User: The target is a hemerythrin-like domain-containing protein: MDGLAWQAAFVSGLAKVDQEHQALLEMLQQLRSAIAAGATFSQVKPQLQACARETERHFQHEETLMATANHPLYLSHRAAHQNLLRDLSGRLEEVHRHPENLTPATIEAIGTLVVRHICEEDLPMLYLLTHPEELAQQQGAELTAENAF

The starting minibinder is: MSAREEFETKVMQQIIIFLRYLKHKVKNNKPVDPKKDVNVLKRIASHLKRFEEFPKIMELLSELEKALEKGDEEGKQEAIKLVDELIKILNRLL

The predicted pose of the binder on its target:
């Protein structure tokens, strides 16, 4: 099974976010295909940089949605985004130093991190954004704790 | 509240939200991957090792995986009960 393939299980119900997730996986598929066909690091570098920019834009979009909704996981989710960006930056730097290490497996490892984040962090968070009663219940627990005088 | 206690509270909230999402999927016949979903929960719960309830939480998560793997109505009802029990334990810690 292709680990970068879009699956119905990734659908959150927020169309713009779903489109962003799908676009990121498609960019990774295109990168993997180019590298498998023999593209060098110099040849794919602009596409790698575009993927990084779109990832950062996507994270900013999610964080804006969460902040607007006063989402209870906002701070932890933002921290997860920063950790993932740091990991991805480190991987890009390693490829810069050692272009010979750029293989389809390099892209697949990045894809594994992205899919894991979508499934483990994004989908549960987005569930609250698409189910107002659930969001209110989690926010109510915080308000009750704050108001316990 | 100490930095440790604040972190642990957020861990418990994260587990509860994931469990509520999982319960929603089970009730609405949405795709569930029992091994992956429960492994995520176990990884997050590993931050709660200092709590007396930790062994029970891990035991219930293992039972939840088994219930989800059954794939029939009995397994679904068992899974829902296990999710509710886990949430109850976590709410008492909050």
């Amino acid at each position: 099974m292709d680990g970068l393939a879009w699956q119905a299980a990734f659908v959150s119900g927020l169309a713009k976010v779903d489109q962003e997730h799908q676009a990121l996986l498609e960019m990774l598929q295109q990168l993997r295909s180019a590298i498998a066909a023999g593209a060098t690091f110099s040849q794919v570098k602009p596409q790698l940089q575009a993927c990084a920019r779109e990832t950062e834009r996507h994270f900013q979009h999610e964080e804006t949605l969460m902040a607007t909704a006063n989402h209870p996981l906002y701070l932890s989710h933002r921290a997860a985004h920063q950790n993932l960006l740091r990991d991805l930056s480190g991987r890009l730097e390693e490829v810069h130093r050692h272009p010979e290490n750029l293989t389809p497996a390099t892209i697949e490892a990045i894809g594994t991190l992205v899919v894991r984040h979508i499934c483990e962090e994004d989908l549960p968070m987005l569930y609250l954004l698409t189910h107002p009663e659930e969001l209110a219940q989690q926010q109510g627990a915080e308000l009750t704790a704050e108001n316990a005088f | 509240m100490s930095a440790r206690e604040e972190f642990e509270t957020k861990v418990m909230q994260q587990i509860i939200i994931f469990l509520r999402y999982l319960k929603h999927k089970v009730k609405n016949n949405k795709p569930v991957d029992p091994k992956k979903d429960v492994n995520v929960l176990k990884r997050i719960a590993s931050h709660l090792k200092r709590f007396e309830e930790f062994p029970k939480i891990m035991e219930l998560l293992s039972e939840l995986e088994k219930a989800l793997e059954k794939g029939d109505e009995e397994g679904k009802q068992e899974a829902i009960k296990l999710v509710d029990e886990l949430i109850k334990i976590l709410n008492r810690l909050l």

All structures and binding effects here are computed by a model, not measured.

The first mutation is Y21R. Binder Tyr21 rests against target Leu123, Pro124 and Tyr127. How should this design rank against the starting sequence?

Expert: Far below it in predicted binding. The model finds no reliable placement for the binder. A flexible, charged arginine is probably a poor substitute for an aromatic ring on this largely nonpolar patch of target helix.

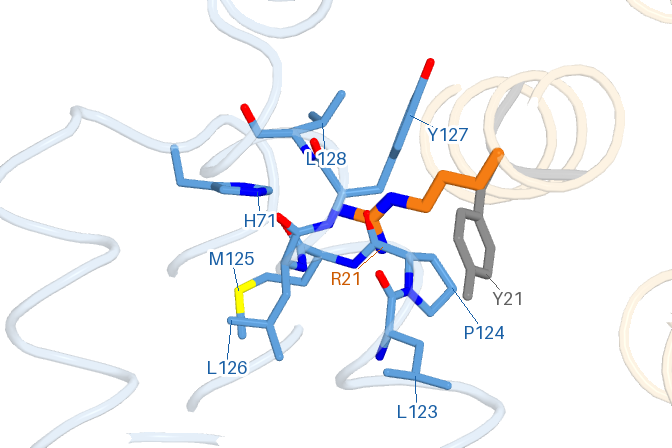
Y21R overlaid on the earlier pose, with the old side chain gray, the new one orange and target residues, including Leu123, Pro124 and Tyr127, blue. Dashes in these pictures mark polar contacts in a single prediction; the text follows the consensus of the predictions, so the two can differ.

User: Gln14, in the binder's first helix, hydrogen-bonds to target Glu121. Tell me if Q14D compromises binding.

Expert: Yes, predicted binding is severely compromised, and no convincing complex forms. Aspartate is shorter and brings a negative charge near target Glu121, so repulsion may take the place of the hydrogen bond.

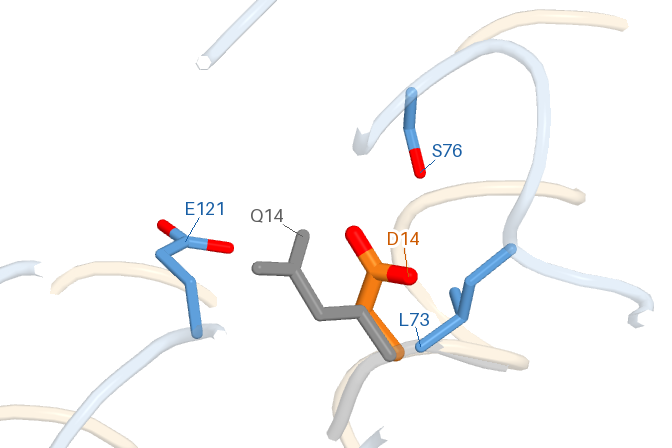
Q14D with target Leu73, Ser76 and Glu121.

User: Lys10, on the same binder helix, forms a salt bridge with target Glu142. Could you check whether K10Q gives the target a stronger partner?

Expert: Yes, a much stronger predicted partner, and this design becomes the parent sequence. Gln10 gives up the salt bridge, lies against target Ser76 and hydrogen-bonds to its backbone. Binder Ile16 and Arg20 also gain contacts with target Gln138. The neutral amide may let the helix settle more snugly along the target.

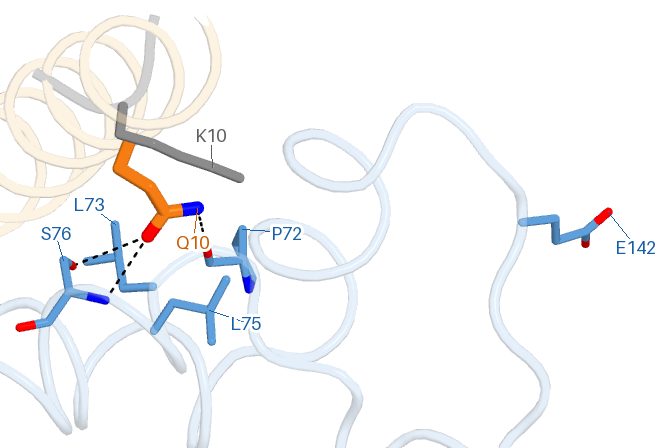
K10Q with target Leu73, Ser76 and Glu142.

User: Binder Ile17, in the first helix, nestles among target Leu73, Pro124, Leu128 and Gln138. Describe the binding consequence of I17F.

Expert: Decline. The predicted loss is large, and the model cannot dock the design with confidence. Phenylalanine is still hydrophobic, so the likely problem is shape, with a broad ring crowding a space that suits isoleucine.

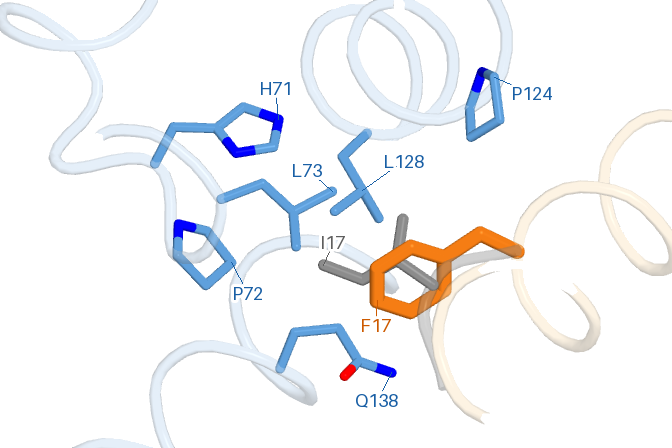
I17F with target Leu73, Pro124, Leu128 and Gln138.

User: One turn along, binder Arg20 makes a salt bridge with target Glu134 and hydrogen bonds with Gln137 and Gln138. True or false: R20H would cost some binding.

Expert: True, some binding is predicted to be lost. His20 touches target Glu134 and hydrogen-bonds to it and to Gln138, but the salt bridge and the bond to Gln137 disappear. Binder Gln10 and Ile16 lose their contacts too. Histidine probably lacks the reach and steady charge that suit this polar patch.

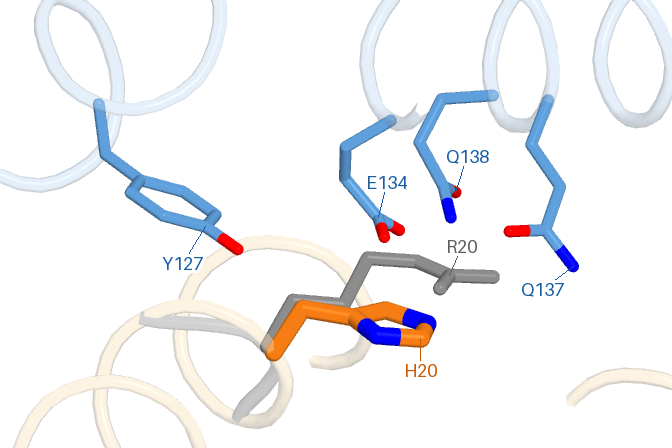
R20H with target Glu134, Gln137 and Gln138.

User: Val32 lies in a binder loop and makes no lasting contact with the target. Where should V32T rank against the parent sequence?

Expert: About level with it in predicted binding, so Val32 stays. Threonine does not engage the target either, and a swap between similarly sized residues away from the interface plausibly changes little.

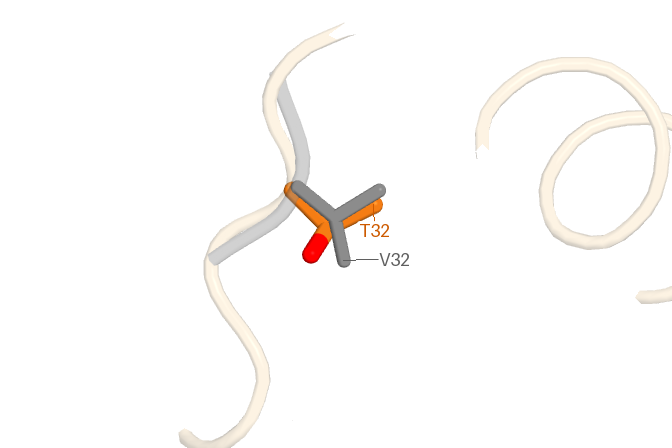
V32T, with no target residue near enough to draw.

User: In the parent sequence, binder Gln14 now leans on target Leu73. Tell me if Q14H compromises binding.

Expert: No, predicted binding is intact, though the mutation is not carried forward. His14 keeps the contact with target Leu73 and adds a hydrogen bond to the backbone of Glu120, while binder Ile16 loses touch with target Gln138. The gain and loss may roughly cancel.

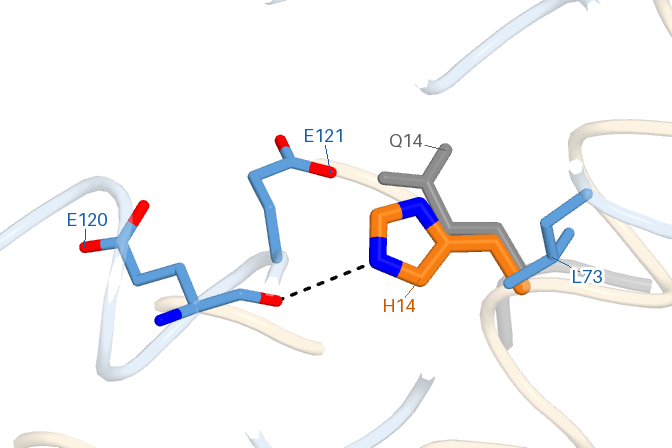
Q14H with target Leu73, Glu120 and Glu121.

User: Leu94, at the binder's C-terminus, only grazes target Gln138. Does L94S give the target a stronger partner than the parent sequence?

Expert: No, a roughly equivalent one in the prediction, and the parent sequence stands. Ser94 has no stable target contact. Binder Gln10 loses its hydrogen bond and Ile16 its contact with target Gln138, apparently at little cost. The terminal leucine seems to contribute little.

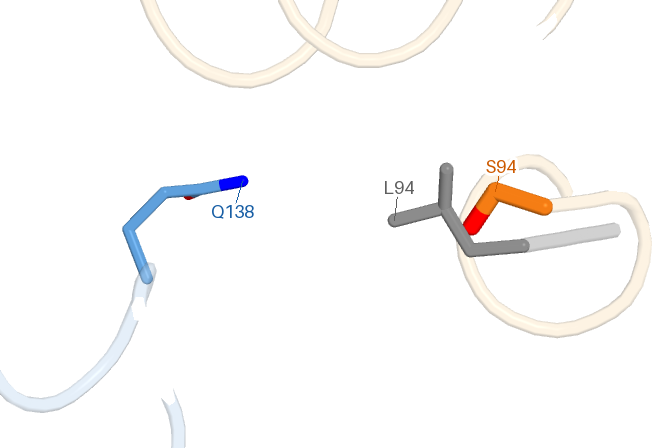
L94S with target Gln138.

User: Y21E replaces the binder ring that lies on target Leu123, Pro124 and Tyr127. What is the binding consequence?

Expert: Decline. Computed binding falls steeply, with no dependable bound arrangement. Glutamate removes the ring's broad surface and would put a charge against nonpolar side chains, probably the same difficulty arginine has here.

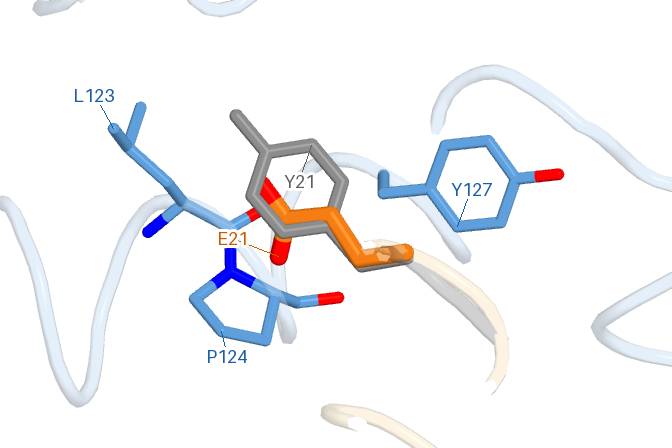
Y21E overlaid on the earlier pose, with target Leu123, Pro124 and Tyr127.

User: True or false: L94T, which replaces the binder leucine that brushes target Gln138, would cost some binding.

Expert: False; binding is predicted to be retained at about the same level, and Leu94 stays. Thr94 makes no persistent contact, and binder Gln10 and Ile16 lose theirs with target Ser76 and Gln138, respectively. That suggests those contacts alone do not explain the benefit of K10Q.

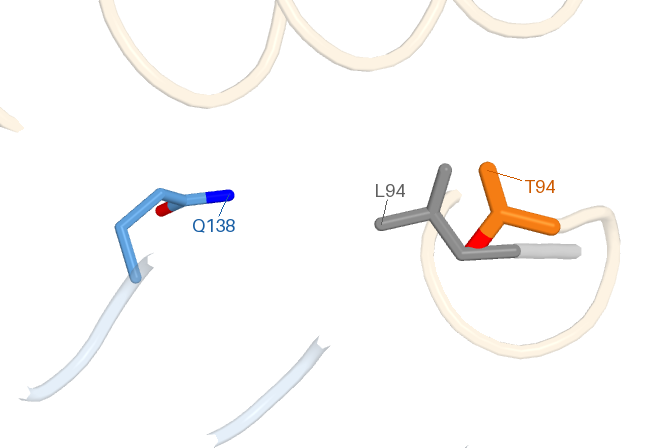
L94T with target Gln138.

User: R20W changes the binder arginine that bonds with target Glu134, Gln137 and Gln138. How should it rank against the parent sequence?

Expert: Far below it, according to the prediction. Trp20 presses against those same target residues and Leu128, but forms no salt bridge or hydrogen bonds, and binder Ile16 loses its contact. Bulk seems unable to replace polar bonding here, which fits the milder loss with histidine, where some hydrogen bonding survives.

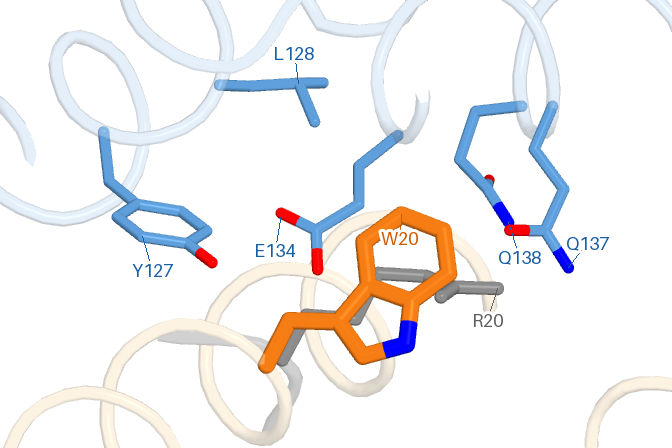
R20W with target Leu128, Glu134, Gln137 and Gln138.

User: Binder Ile17 sits between target Leu73, Pro124, Leu128 and Gln138. Tell me if I17R compromises binding.

Expert: Yes, modelled binding is badly compromised, and the binder's position becomes uncertain. Burying a long, charged side chain among leucines and a proline is likely costly. Taken with I17F, this suggests the site needs a residue that is both nonpolar and compact.

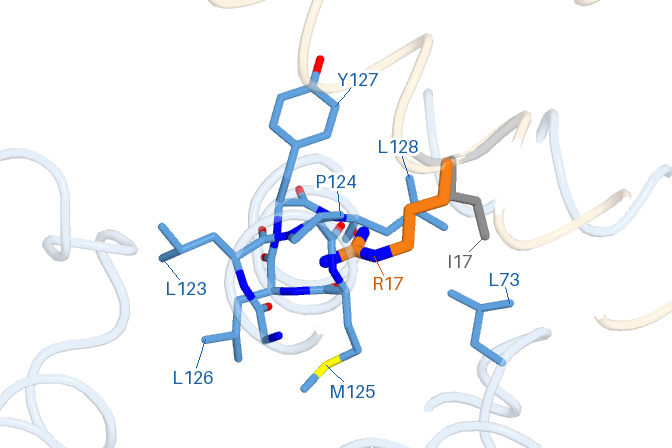
I17R overlaid on the earlier pose, with target Leu73, Pro124 and Leu128.

User: His24, farther along the binder's first helix, lies against target Tyr127. Could you check whether H24L makes a stronger partner?

Expert: No, a far weaker one is predicted, with no trustworthy complex to inspect. Histidine's flat, polar ring may fit against the target tyrosine in a way that branched leucine cannot, so hydrophobicity alone seems insufficient.

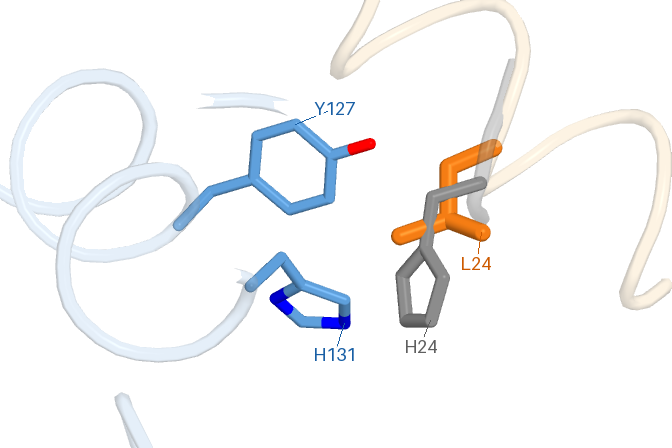
H24L with target Tyr127 and His131.

User: Y21I puts isoleucine where binder Tyr21 meets target Leu123, Pro124 and Tyr127. Describe the binding consequence.

Expert: Decline. The expected loss is large, and the model settles on no clear binding mode. Since isoleucine is nonpolar, charge cannot be the whole explanation at this position. All three replacements lack the tyrosine ring, which probably supplies the reach and flat surface to cover the patch.

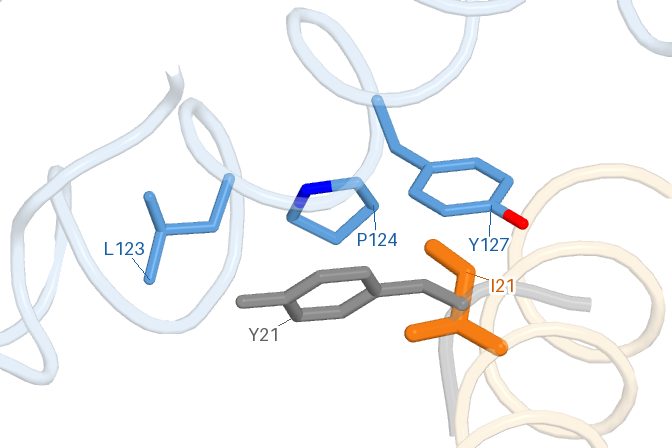
Y21I with target Leu123, Pro124 and Tyr127.

User: True or false: H24E, at the binder histidine that touches target Tyr127, would cost some binding.

Expert: True, predicted binding drops sharply. Glu24 still touches target Tyr127, but binder Gln10 and Ile16 lose their contacts. L94T sheds those same contacts harmlessly, so they do not account for the drop. As with leucine, the missing ring is a plausible cause.

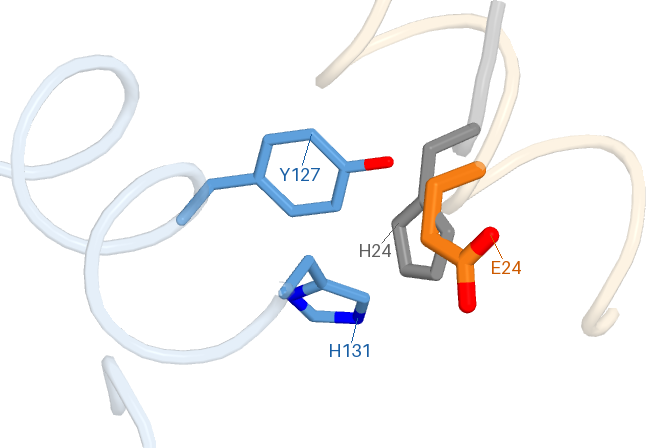
H24E with target Tyr127 and His131.

User: Ile44, in the binder's second helix, has no consistent contact with the target. How should I44R rank against the parent sequence?

Expert: Above it in predicted binding, so I44R joins K10Q in the parent sequence. Arg44 forms a salt bridge with target Glu121 and a hydrogen bond to the backbone of Glu120, although binder Gln10 loses its hydrogen bond to target Ser76. The long, positive side chain probably helps by reaching an acidic patch that isoleucine cannot use.

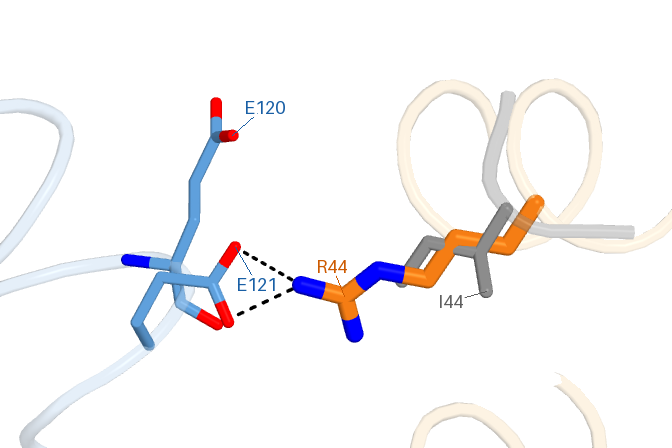
I44R with target Glu120 and Glu121.

User: Binder Gln14 still rests on target Leu73. Tell me if Q14K compromises the new parent sequence's binding.

Expert: No, predicted binding is about the same, and Gln14 is kept. Lys14 touches target Leu73 and Ser76 and forms a salt bridge with Glu121. Meanwhile, binder Gln13 loses a hydrogen bond to target Gln138, and binder Ile17 loses contact with target Pro72. These losses may offset the bridge, or it may add little because binder Arg44 already pairs with that glutamate.

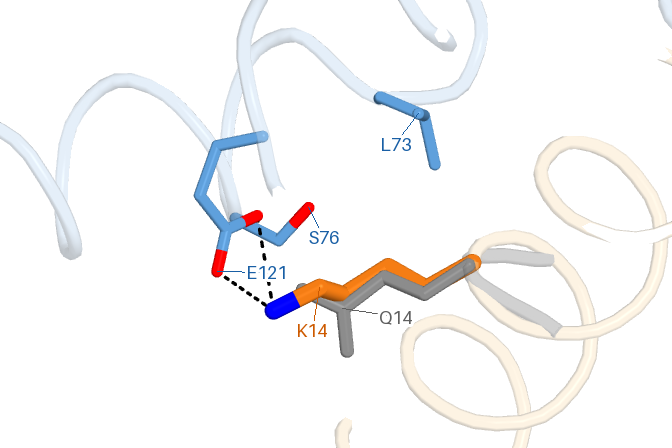
Q14K with target Leu73, Ser76 and Glu121.

User: Which design is best overall?

Expert: The one carrying K10Q and I44R, which has a confidently modelled interface and far better predicted binding than the start: MSAREEFETQVMQQIIIFLRYLKHKVKNNKPVDPKKDVNVLKRRASHLKRFEEFPKIMELLSELEKALEKGDEEGKQEAIKLVDELIKILNRLL

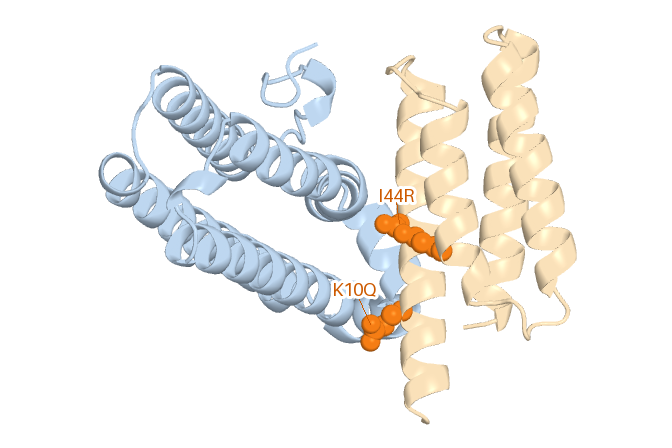
The final complex, with the target pale blue, the binder pale orange and the side chains changed by K10Q and I44R as orange spheres.

User: What does this target want from a binder?

Expert: The predictions favor a first helix that covers the target's nonpolar patch with closely fitting shapes: compact Ile17 among target Leu73, Pro124 and Leu128, aromatic Tyr21 across target Leu123, Pro124 and Tyr127, and the His24 ring against target Tyr127.

Around that core, they favor long, positive side chains facing the target's glutamates, with binder Arg20 at target Glu134 and, from the second helix, binder Arg44 at target Glu121. A salt bridge is no guarantee of improvement, however, since binder position 10 does much better with glutamine than with lysine. Position 14 accepts glutamine, histidine or lysine, and the mutations tried at 32 and 94 make little difference.

The predictions argue against aspartate at binder position 14, extra bulk or charge at 17, giving up the arginine at 20, and removing the ring at 21 or 24.